The binder covers a mostly helical surface of an actinomycete antibiotic biosynthesis monooxygenase, where acidic and polar side chains lie beside hydrophobic ones, several of them on neighbouring strands.

The target sequence is: MSLVVVATMVPKPEFRDDVIATLEDVIARVHAEDAGCEVYSLNEGPDRLVMIEKWASPEDLQAHSTSPAFQALTAALEGKMAQDMDVQILQPHPAGTPGQGQV

The starting binder is an antibody Fv, numbered sequentially along each chain: VH: QVQLVQSGAEVKKPGASVKVSCKASGYTFTDSLMHWVRQAPGQGLEWIGYIYAKNGKTYYNQKFKNRVTMTRDTSTSTAYMELSRLRSEDTAVYYCARLIPYGVDPDEAFAIWGQGTTLTVSS VL: DIQMTQSPSSLSASVGDRVTITCKASQSVKVYGIDKLNWYQQKPGKAPKLLIYAASNLASGVPSRFSGSGSGTDFTLTISPVQAEDFATYYCQQQAKLPVTFGAGTKLELK

The two are predicted to dock like this:
């Protein structure tokens, strides 16, 4: 069963560019190394950063959460967030066309 | 129905090897991490490692990494754990388990343990 | 490695009692805002049975007399009221970091 993750980060202003650079590096590593990763994308809002992710199974997400790429991310982001990360773990609800009606 | 069915009891001498099987049914085997956990008589639970059935990648507890090999056969939905250079302290019940994954309410396909395989290592 | 320290190692109780078992992790077990802390019950000769996942969620089919609480590093399993079938050994377990680790167990015995 696929899972969708929406992770919202609010970096401290002085670290925003550093956090983006860190995420870009981690994204490349996750795409190369973490099995079952179908989407792992960074999105910018005016006051926040949002990762939108899709994992082929709950166990793929579990393995990701203990992966070297994820551990490197959490270490690099230590102390750089203005508030706790908000994470929503969701099930897909496909509707319409496969290209438009699901992540 | 979801099951993990393990191979039968083993008696081995020190220095030998043992290979335990764990056949899965009732869920998509290739989507799963198969964990192995042992319990010595009167003792607690000790995690040995897992194999990712999708691609065969393994992570071993460093305590065992030079003596344990985990494999799987996707065509039979079967995971295997081999422990070599056996010692008397390897006497234990060995379980395969599908542990609950991140952020998911367990249903019948998660948090499932095999019945256990008793290994006795004696001279 | 995250070490899991359970307390007490054993306790005696009567049917109807309220018991608490604690589990302390050597570092936080919170990942993506979720405490990756589970509780298991094990009876002699049987595989462990999941009781509580993510610190406080009851597994399917588990009676509401079991409850879990805590966050980060400090966790509690509460059984109230204790029933005859609850005499068993209880383990906490973390999945936040590999290796997966268990507490040493707490044996709940009939007084």
């Amino acid at each position: 069963m696929s899972l969708v993750v929406v992770a919202t980060m609010v970096p401290k202003p002085e670290f925003r560019d550093d956090v983006i650079a860190t995420l870009e590096d981690v994204i490349a590593r996750v795409h190369a190394e973490d099995a079952g990763c179908e989407v792992y994308s960074l999105n910018e809002g005016p006051d926040r950063l949002v990762m939108i992710e899709k994992w082929a199974s709950p166990e793929d997400l579990q393995a990701h959460s203990t992966s070297p790429a994820f551990q490197a991310l959490t270490a690099a982001l230590e102390g750089k967030m203005a508030q706790d990360m908000d994470v929503q773990i969701l099930q897909p609800h496909p509707a319409g066309t496969p290209g438009q009606g699901q992540v | 129905q979801v099951q993990l069915v393990q191979s039968g009891a083993e008696v081995k001498k020190p220095g030998a090897s043992v290979k335990v099987s764990c056949k899965a049914s009732g869920y998509t085997f290739t989507d799963s991490l198969m964990h192995w956990v042992r319990q010595a008589p009167g003792q607690g639970l000790e995690w040995i490692g897992y194999i990712y059935a999708k691609n065969g990648k393994t992570y071993y507890n460093q305590k065992f990494k030079n003596r344990v090999t985990m494999t799987r056969d996707t065509s039979t939905s079967t995971a295997y754990m081999e422990l070599s250079r056996l010692r008397s302290e390897d006497t234990a019940v060995y379980y395969c388990a599908r542990l609950i994954p991140y952020g998911v309410d367990p249903d019948e396909a998660f948090a499932i343990w095999g019945q256990g395989t008793t290994l006795t290592v004696s001279s | 490695d995250i070490q899991m320290t359970q307390s007490p190692s054993s306790l005696s109780a009567s049917v109807g009692d309220r018991v608490t078992i604690t589990c302390k992790a050597s570092q936080s077990v919170k990942v993506y805002g979720i405490d990756k802390l589970n509780w298991y019950q094990q009876k002699p000769g049987k595989a462990p049975k999941l009781l509580i996942y993510a610190a406080s969620n009851l597994a399917s089919g588990v009676p509401s007399r079991f409850s879990g609480s805590g966050s980060g590093t400090d966790f509690t399993l509460t059984i109230s009221p204790v029933q005859a079938e609850d005499f068993a050994t209880y383990y906490c377990q973390q999945q936040a970091k590999l290796p997966v680790t268990f507490g040493a167990g707490t044996k709940l015995e009939l007084k």

Binder residues carry the prefix VH or VL, and unprefixed residues belong to the target. At the start, VH Arg98 and VH Lys54 form salt bridges with Glu59 and Asp60, respectively. VH Tyr102 lies against Leu61 and Ile89, while VL Val31 and VL Tyr32 cover Phe70. All structures here are computed, so every effect on binding is a prediction, not a measurement. Each design is made from, and compared with, the best so far, called the template.

Mutating VH Ser32 to Arg in CDR-H1 is strongly disfavored by the calculation. The serine only grazes Glu59, and the mutant has no reliably placed complex. A nearby acid might seem to invite arginine, but the long side chain may not fit.

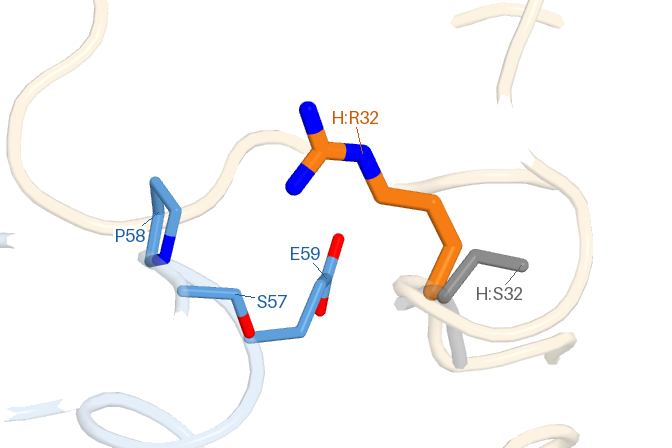
VH Ser32 (gray) to Arg (orange) is shown with target residues Ser57, Pro58 and Glu59 (blue). Dashes in these pictures mark polar contacts in a single prediction; the text goes by what most predictions agree on, which may be fewer bonds.

With VH Lys57 changed to Tyr in CDR-H2, the design ranks far lower. The lysine sits at the fringe of Glu33, and no dependable binding arrangement emerges for the mutant. A flexible cation plausibly suits this acidic edge better than a neutral ring.

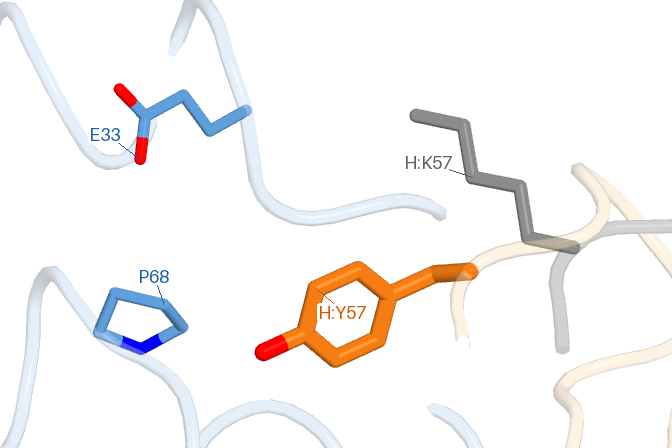
VH Lys57 to Tyr is shown with Glu33 and Pro68.

Changing VH Asp31 to Phe in CDR-H1 makes the modelled interaction much weaker. The aspartate rests against Ser57 and makes a backbone hydrogen bond to it. The mutant cannot be placed with confidence, perhaps because the ring is too bulky for this polar contact.

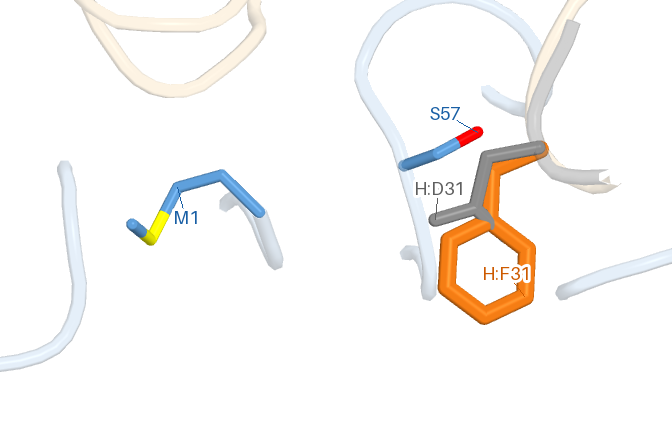
VH Asp31 to Phe is overlaid on the template's pose, with Met1 and Ser57.

Combining VH Asp31 to Asn with VL Leu98 to Tyr in CDR-L3 gives a design much less likely to bind, by the model. The original residues touch Ser57 and Thr66, respectively. The mutant's placement is uncertain, and neither mutation can be blamed alone.

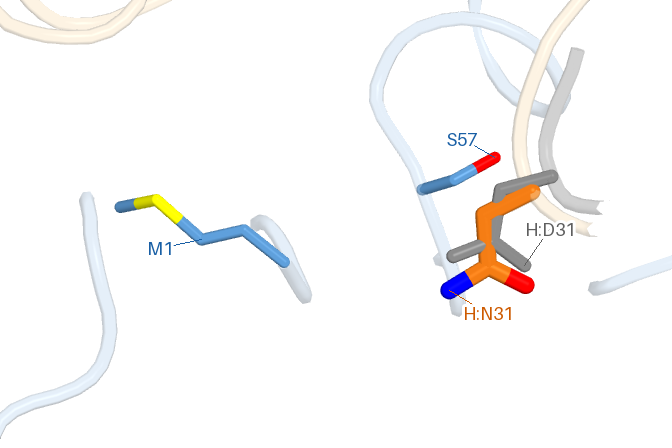
VH Asp31 to Asn is shown with Met1 and Ser57.

The mutation of VH Arg98 to Lys in CDR-H3 ranks far lower. Arginine pairs with Glu59, and although lysine keeps the charge, it yields no trustworthy complex. The salt bridge may depend on the reach and hydrogen-bonding geometry of the guanidinium group.

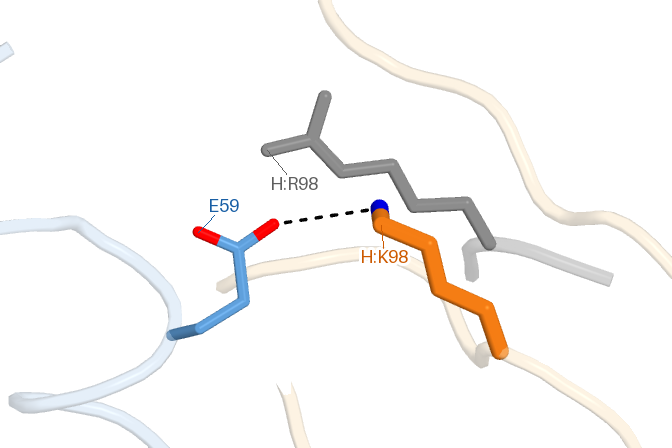
VH Arg98 to Lys is shown with Glu59.

Pairing VH Lys57 to Arg with VL Leu98 to Asp leaves the ranking about the same. The arginine hydrogen-bonds to the backbone of Glu33, and the aspartate adds a hydrogen bond to the existing contact with Thr66. Elsewhere, packing is gained at Glu59 and Gln62 and lost at Ser57. The new hydrogen bonds may merely replace bonds to water. The starting Fv remains the template.

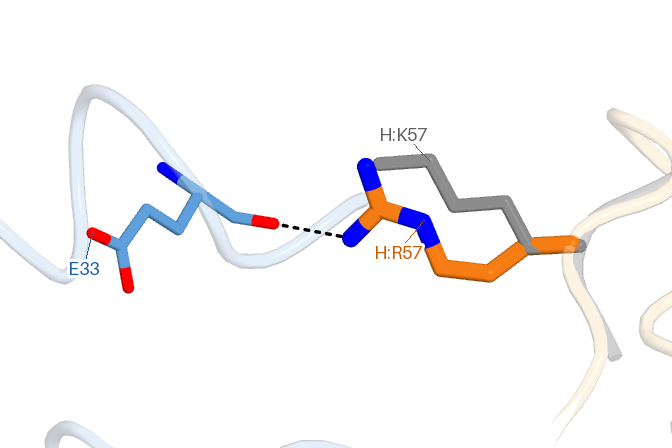
VH Lys57 to Arg is shown with Glu33.

Together, VH Asn55 to Met in CDR-H2 and VL Lys36 to Tyr in CDR-L1 are heavily disfavored by the calculation. The asparagine only brushes Ala35, whereas the lysine hydrogen-bonds to Gln62. Losing that bond could explain why the mutant has no convincing position on the target, but the two effects cannot be separated.

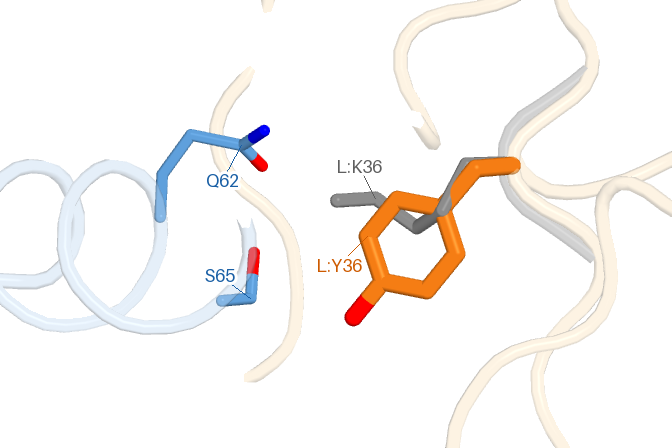
VL Lys36 to Tyr is overlaid on the template's pose, with Gln62 and Ser65.

Mutating VH Tyr102 to Phe in CDR-H3 is favored by the calculation. The ring keeps its contacts with Leu61, Gln62 and Ile89 and adds Ser65. VH Phe110 now meets Glu59, while VH Asp31 loosens from Ser57. Removing the hydroxyl probably lets the ring settle better into this partly hydrophobic site. This design becomes the template.

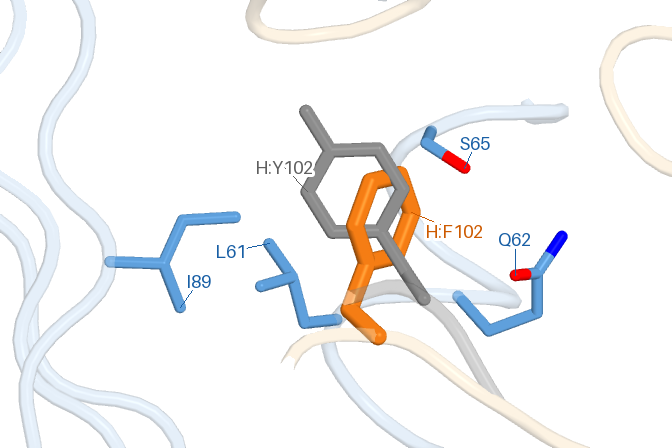
VH Tyr102 to Phe is shown with Leu61, Gln62, Ser65 and Ile89.

On changing VH Phe102 to Gln, the modelled interaction gets much weaker. The glutamine design has no reliable placement. A flexible, polar amide is presumably a poor substitute for a ring lying against Leu61 and Ile89, and the template keeps its phenylalanine.

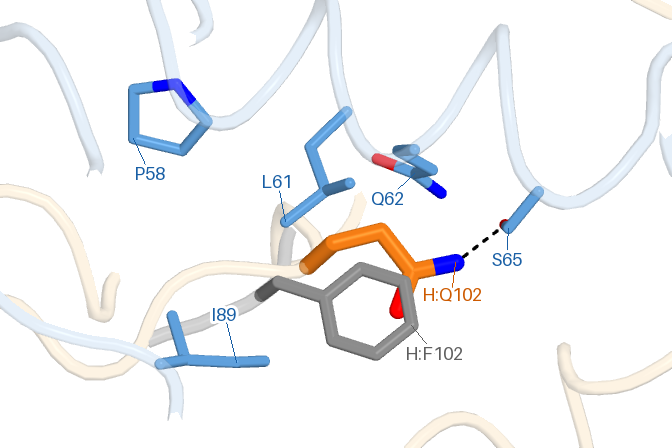
VH Phe102 to Gln is shown with Pro58, Leu61, Gln62, Ser65 and Ile89.

The mutation of VH Asp31 to Thr ranks level with the template. Both residues make only glancing contact with Ser57 and Glu59 here, which suggests that a small polar side chain can serve without the negative charge. The aspartate is retained.

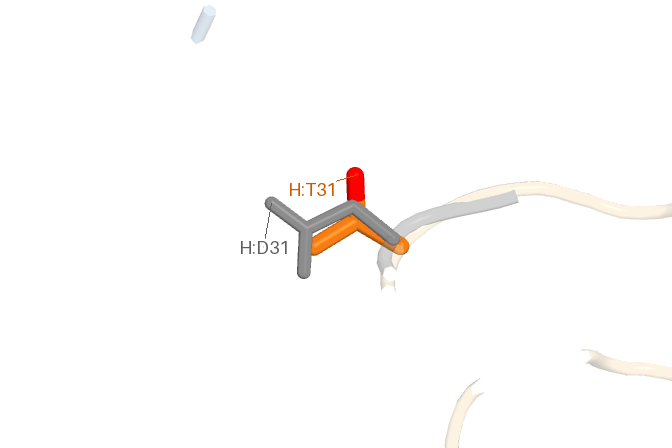
VH Asp31 to Thr is shown, with no target residue near enough to draw.

Changing VH Tyr52 to Val in CDR-H2 makes the design more likely to bind, by the model. The tyrosine lies against Ala35 and hydrogen-bonds to Asp60, whereas the valine just reaches Ala35. VL Tyr32 also loses its hydrogen bond to Glu53 and its packing with His64, while VH Leu33 gains contact with Ala63. The smaller residue may let the Fv seat differently, but the contacts do not readily explain the gain. This design is the new template.

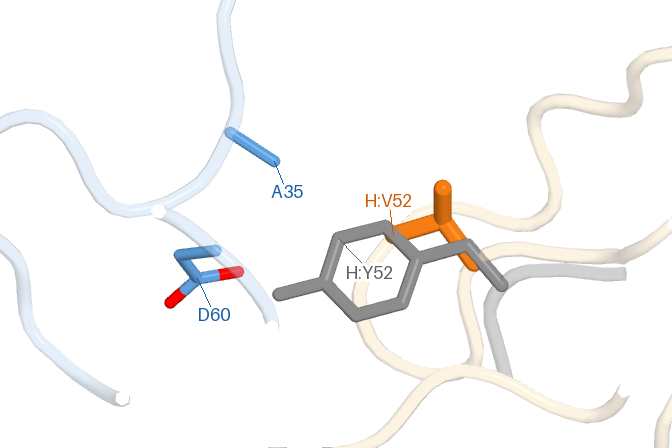
VH Tyr52 to Val is shown with Ala35 and Asp60.

With VH Asn55 mutated to Pro, the design ranks lower. Either residue only skims Ala35, but the contact between VH Leu33 and Ala63 disappears. Proline restricts the backbone and may distort CDR-H2 enough to disturb its neighbours.

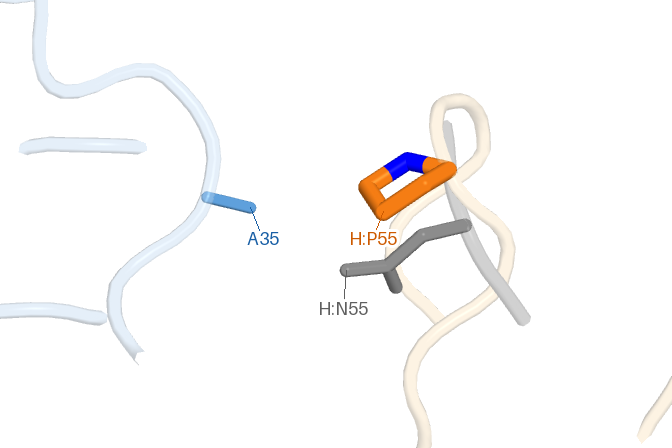
VH Asn55 to Pro is shown with Ala35.

Combining VH Gly103 to Val with VH Asp105 to Asn in CDR-H3 makes the modelled interaction stronger. The glycine lies at the edge of Leu3, Ile89 and Gln91, and its replacement has no lasting contact. The aspartate has none either, while the asparagine grazes Gln91. Between them, however, VH Val104 now rests against Leu3, Ile89 and Leu90. VH Arg98 and VH Phe110 lose packing with Glu59, though the salt bridge remains. The pair seems to reshape the loop toward the hydrophobic strands, and neither mutation can be credited alone. Both pass into the template.

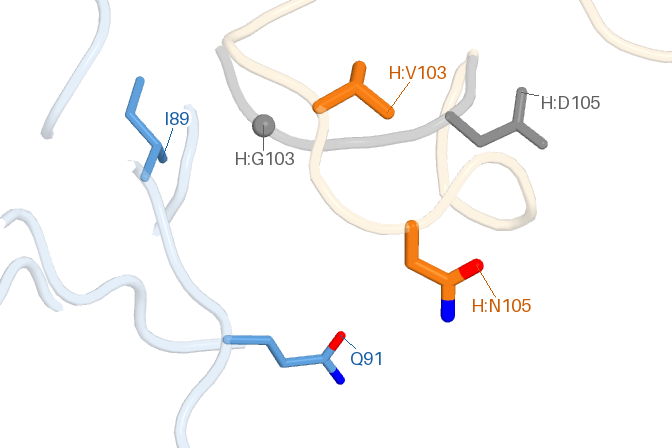
VH Gly103 to Val and VH Asp105 to Asn are shown with Ile89 and Gln91.

Mutating VH Phe102 to Val is disfavored by the calculation. Valine still meets Leu61, Gln62 and Ile89, and trades Ser65 for Leu3. VL Tyr32 gains Met85, but VH Leu33 leaves Ala63, VH Val104 leaves Leu90, and the salt bridge from VH Lys54 to Asp60 breaks. Hydrophobicity alone appears insufficient, and the ring's size may help hold the rest of the interface in register.

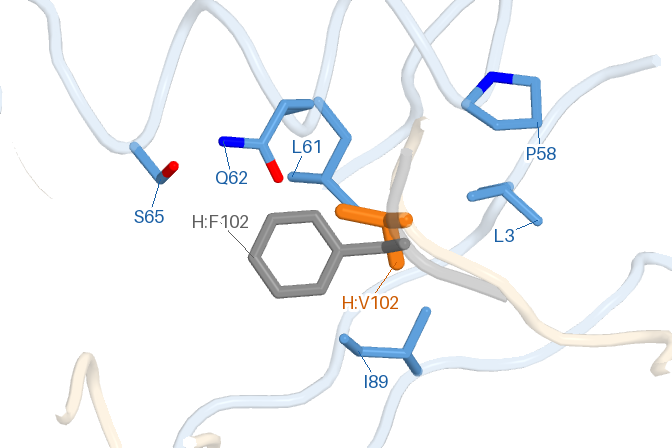
VH Phe102 to Val is shown with Leu3, Pro58, Leu61, Gln62, Ser65 and Ile89.

Made on the current template, VH Asp31 to Thr leaves the ranking essentially unchanged. Threonine keeps the backbone hydrogen bond to Ser57, which probably needs no particular side chain. Packing against Ser57 and the salt bridge from VH Lys54 to Asp60 are lost at little apparent cost. The template stays as it is.

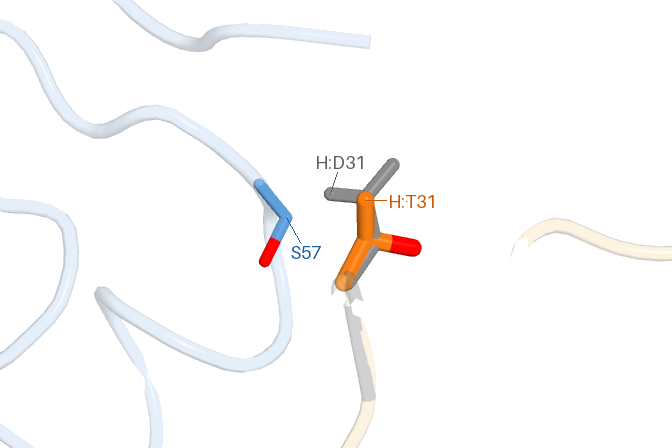
VH Asp31 to Thr is shown with Ser57.

The best design overall carries VH Tyr52 to Val, VH Tyr102 to Phe, VH Gly103 to Val and VH Asp105 to Asn. It ranks far higher than the starting Fv, and its interface is predicted with moderate confidence.

Its sequence is: VH: QVQLVQSGAEVKKPGASVKVSCKASGYTFTDSLMHWVRQAPGQGLEWIGYIVAKNGKTYYNQKFKNRVTMTRDTSTSTAYMELSRLRSEDTAVYYCARLIPFVVNPDEAFAIWGQGTTLTVSS VL: DIQMTQSPSSLSASVGDRVTITCKASQSVKVYGIDKLNWYQQKPGKAPKLLIYAASNLASGVPSRFSGSGSGTDFTLTISPVQAEDFATYYCQQQAKLPVTFGAGTKLELK

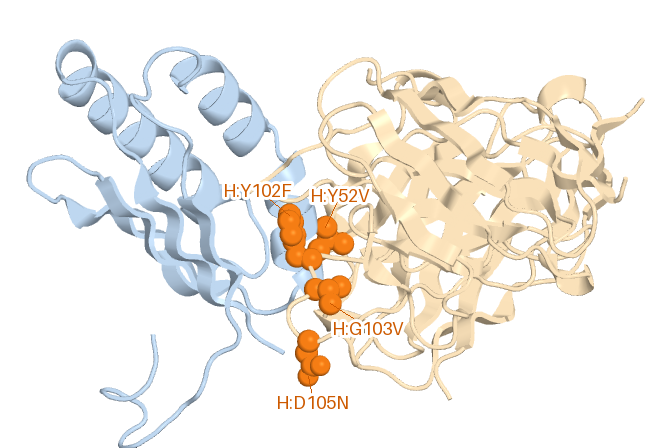
The final complex is shown with the target in pale blue, the binder in pale orange and the mutated side chains as orange spheres.

Against this target, the predictions favor an interface built around CDR-H3. VH position 102 is best served by a nonpolar aromatic ring on Leu61 and Ile89, with Phe preferred to Tyr, Val and especially Gln. VH Val104 extends the hydrophobic contact across Leu3, Ile89 and Leu90 when flanked by Val and Asn, and VH position 98 calls for arginine rather than lysine opposite Glu59. Alongside, VL Val31 and VL Tyr32 cover Phe70 and VL Lys36 hydrogen-bonds to Gln62, although none of these is tested alone.

Around that core, the predictions favor Val over Tyr at VH position 52, and accept a small polar residue, Asp or Thr, at VH position 31. They argue against Phe at VH position 31, Arg at VH position 32, Pro at VH position 55 and Tyr at VH position 57. Extra hydrogen bonds at the rim bring no clear predicted benefit, whereas each gain comes with new packing against the target.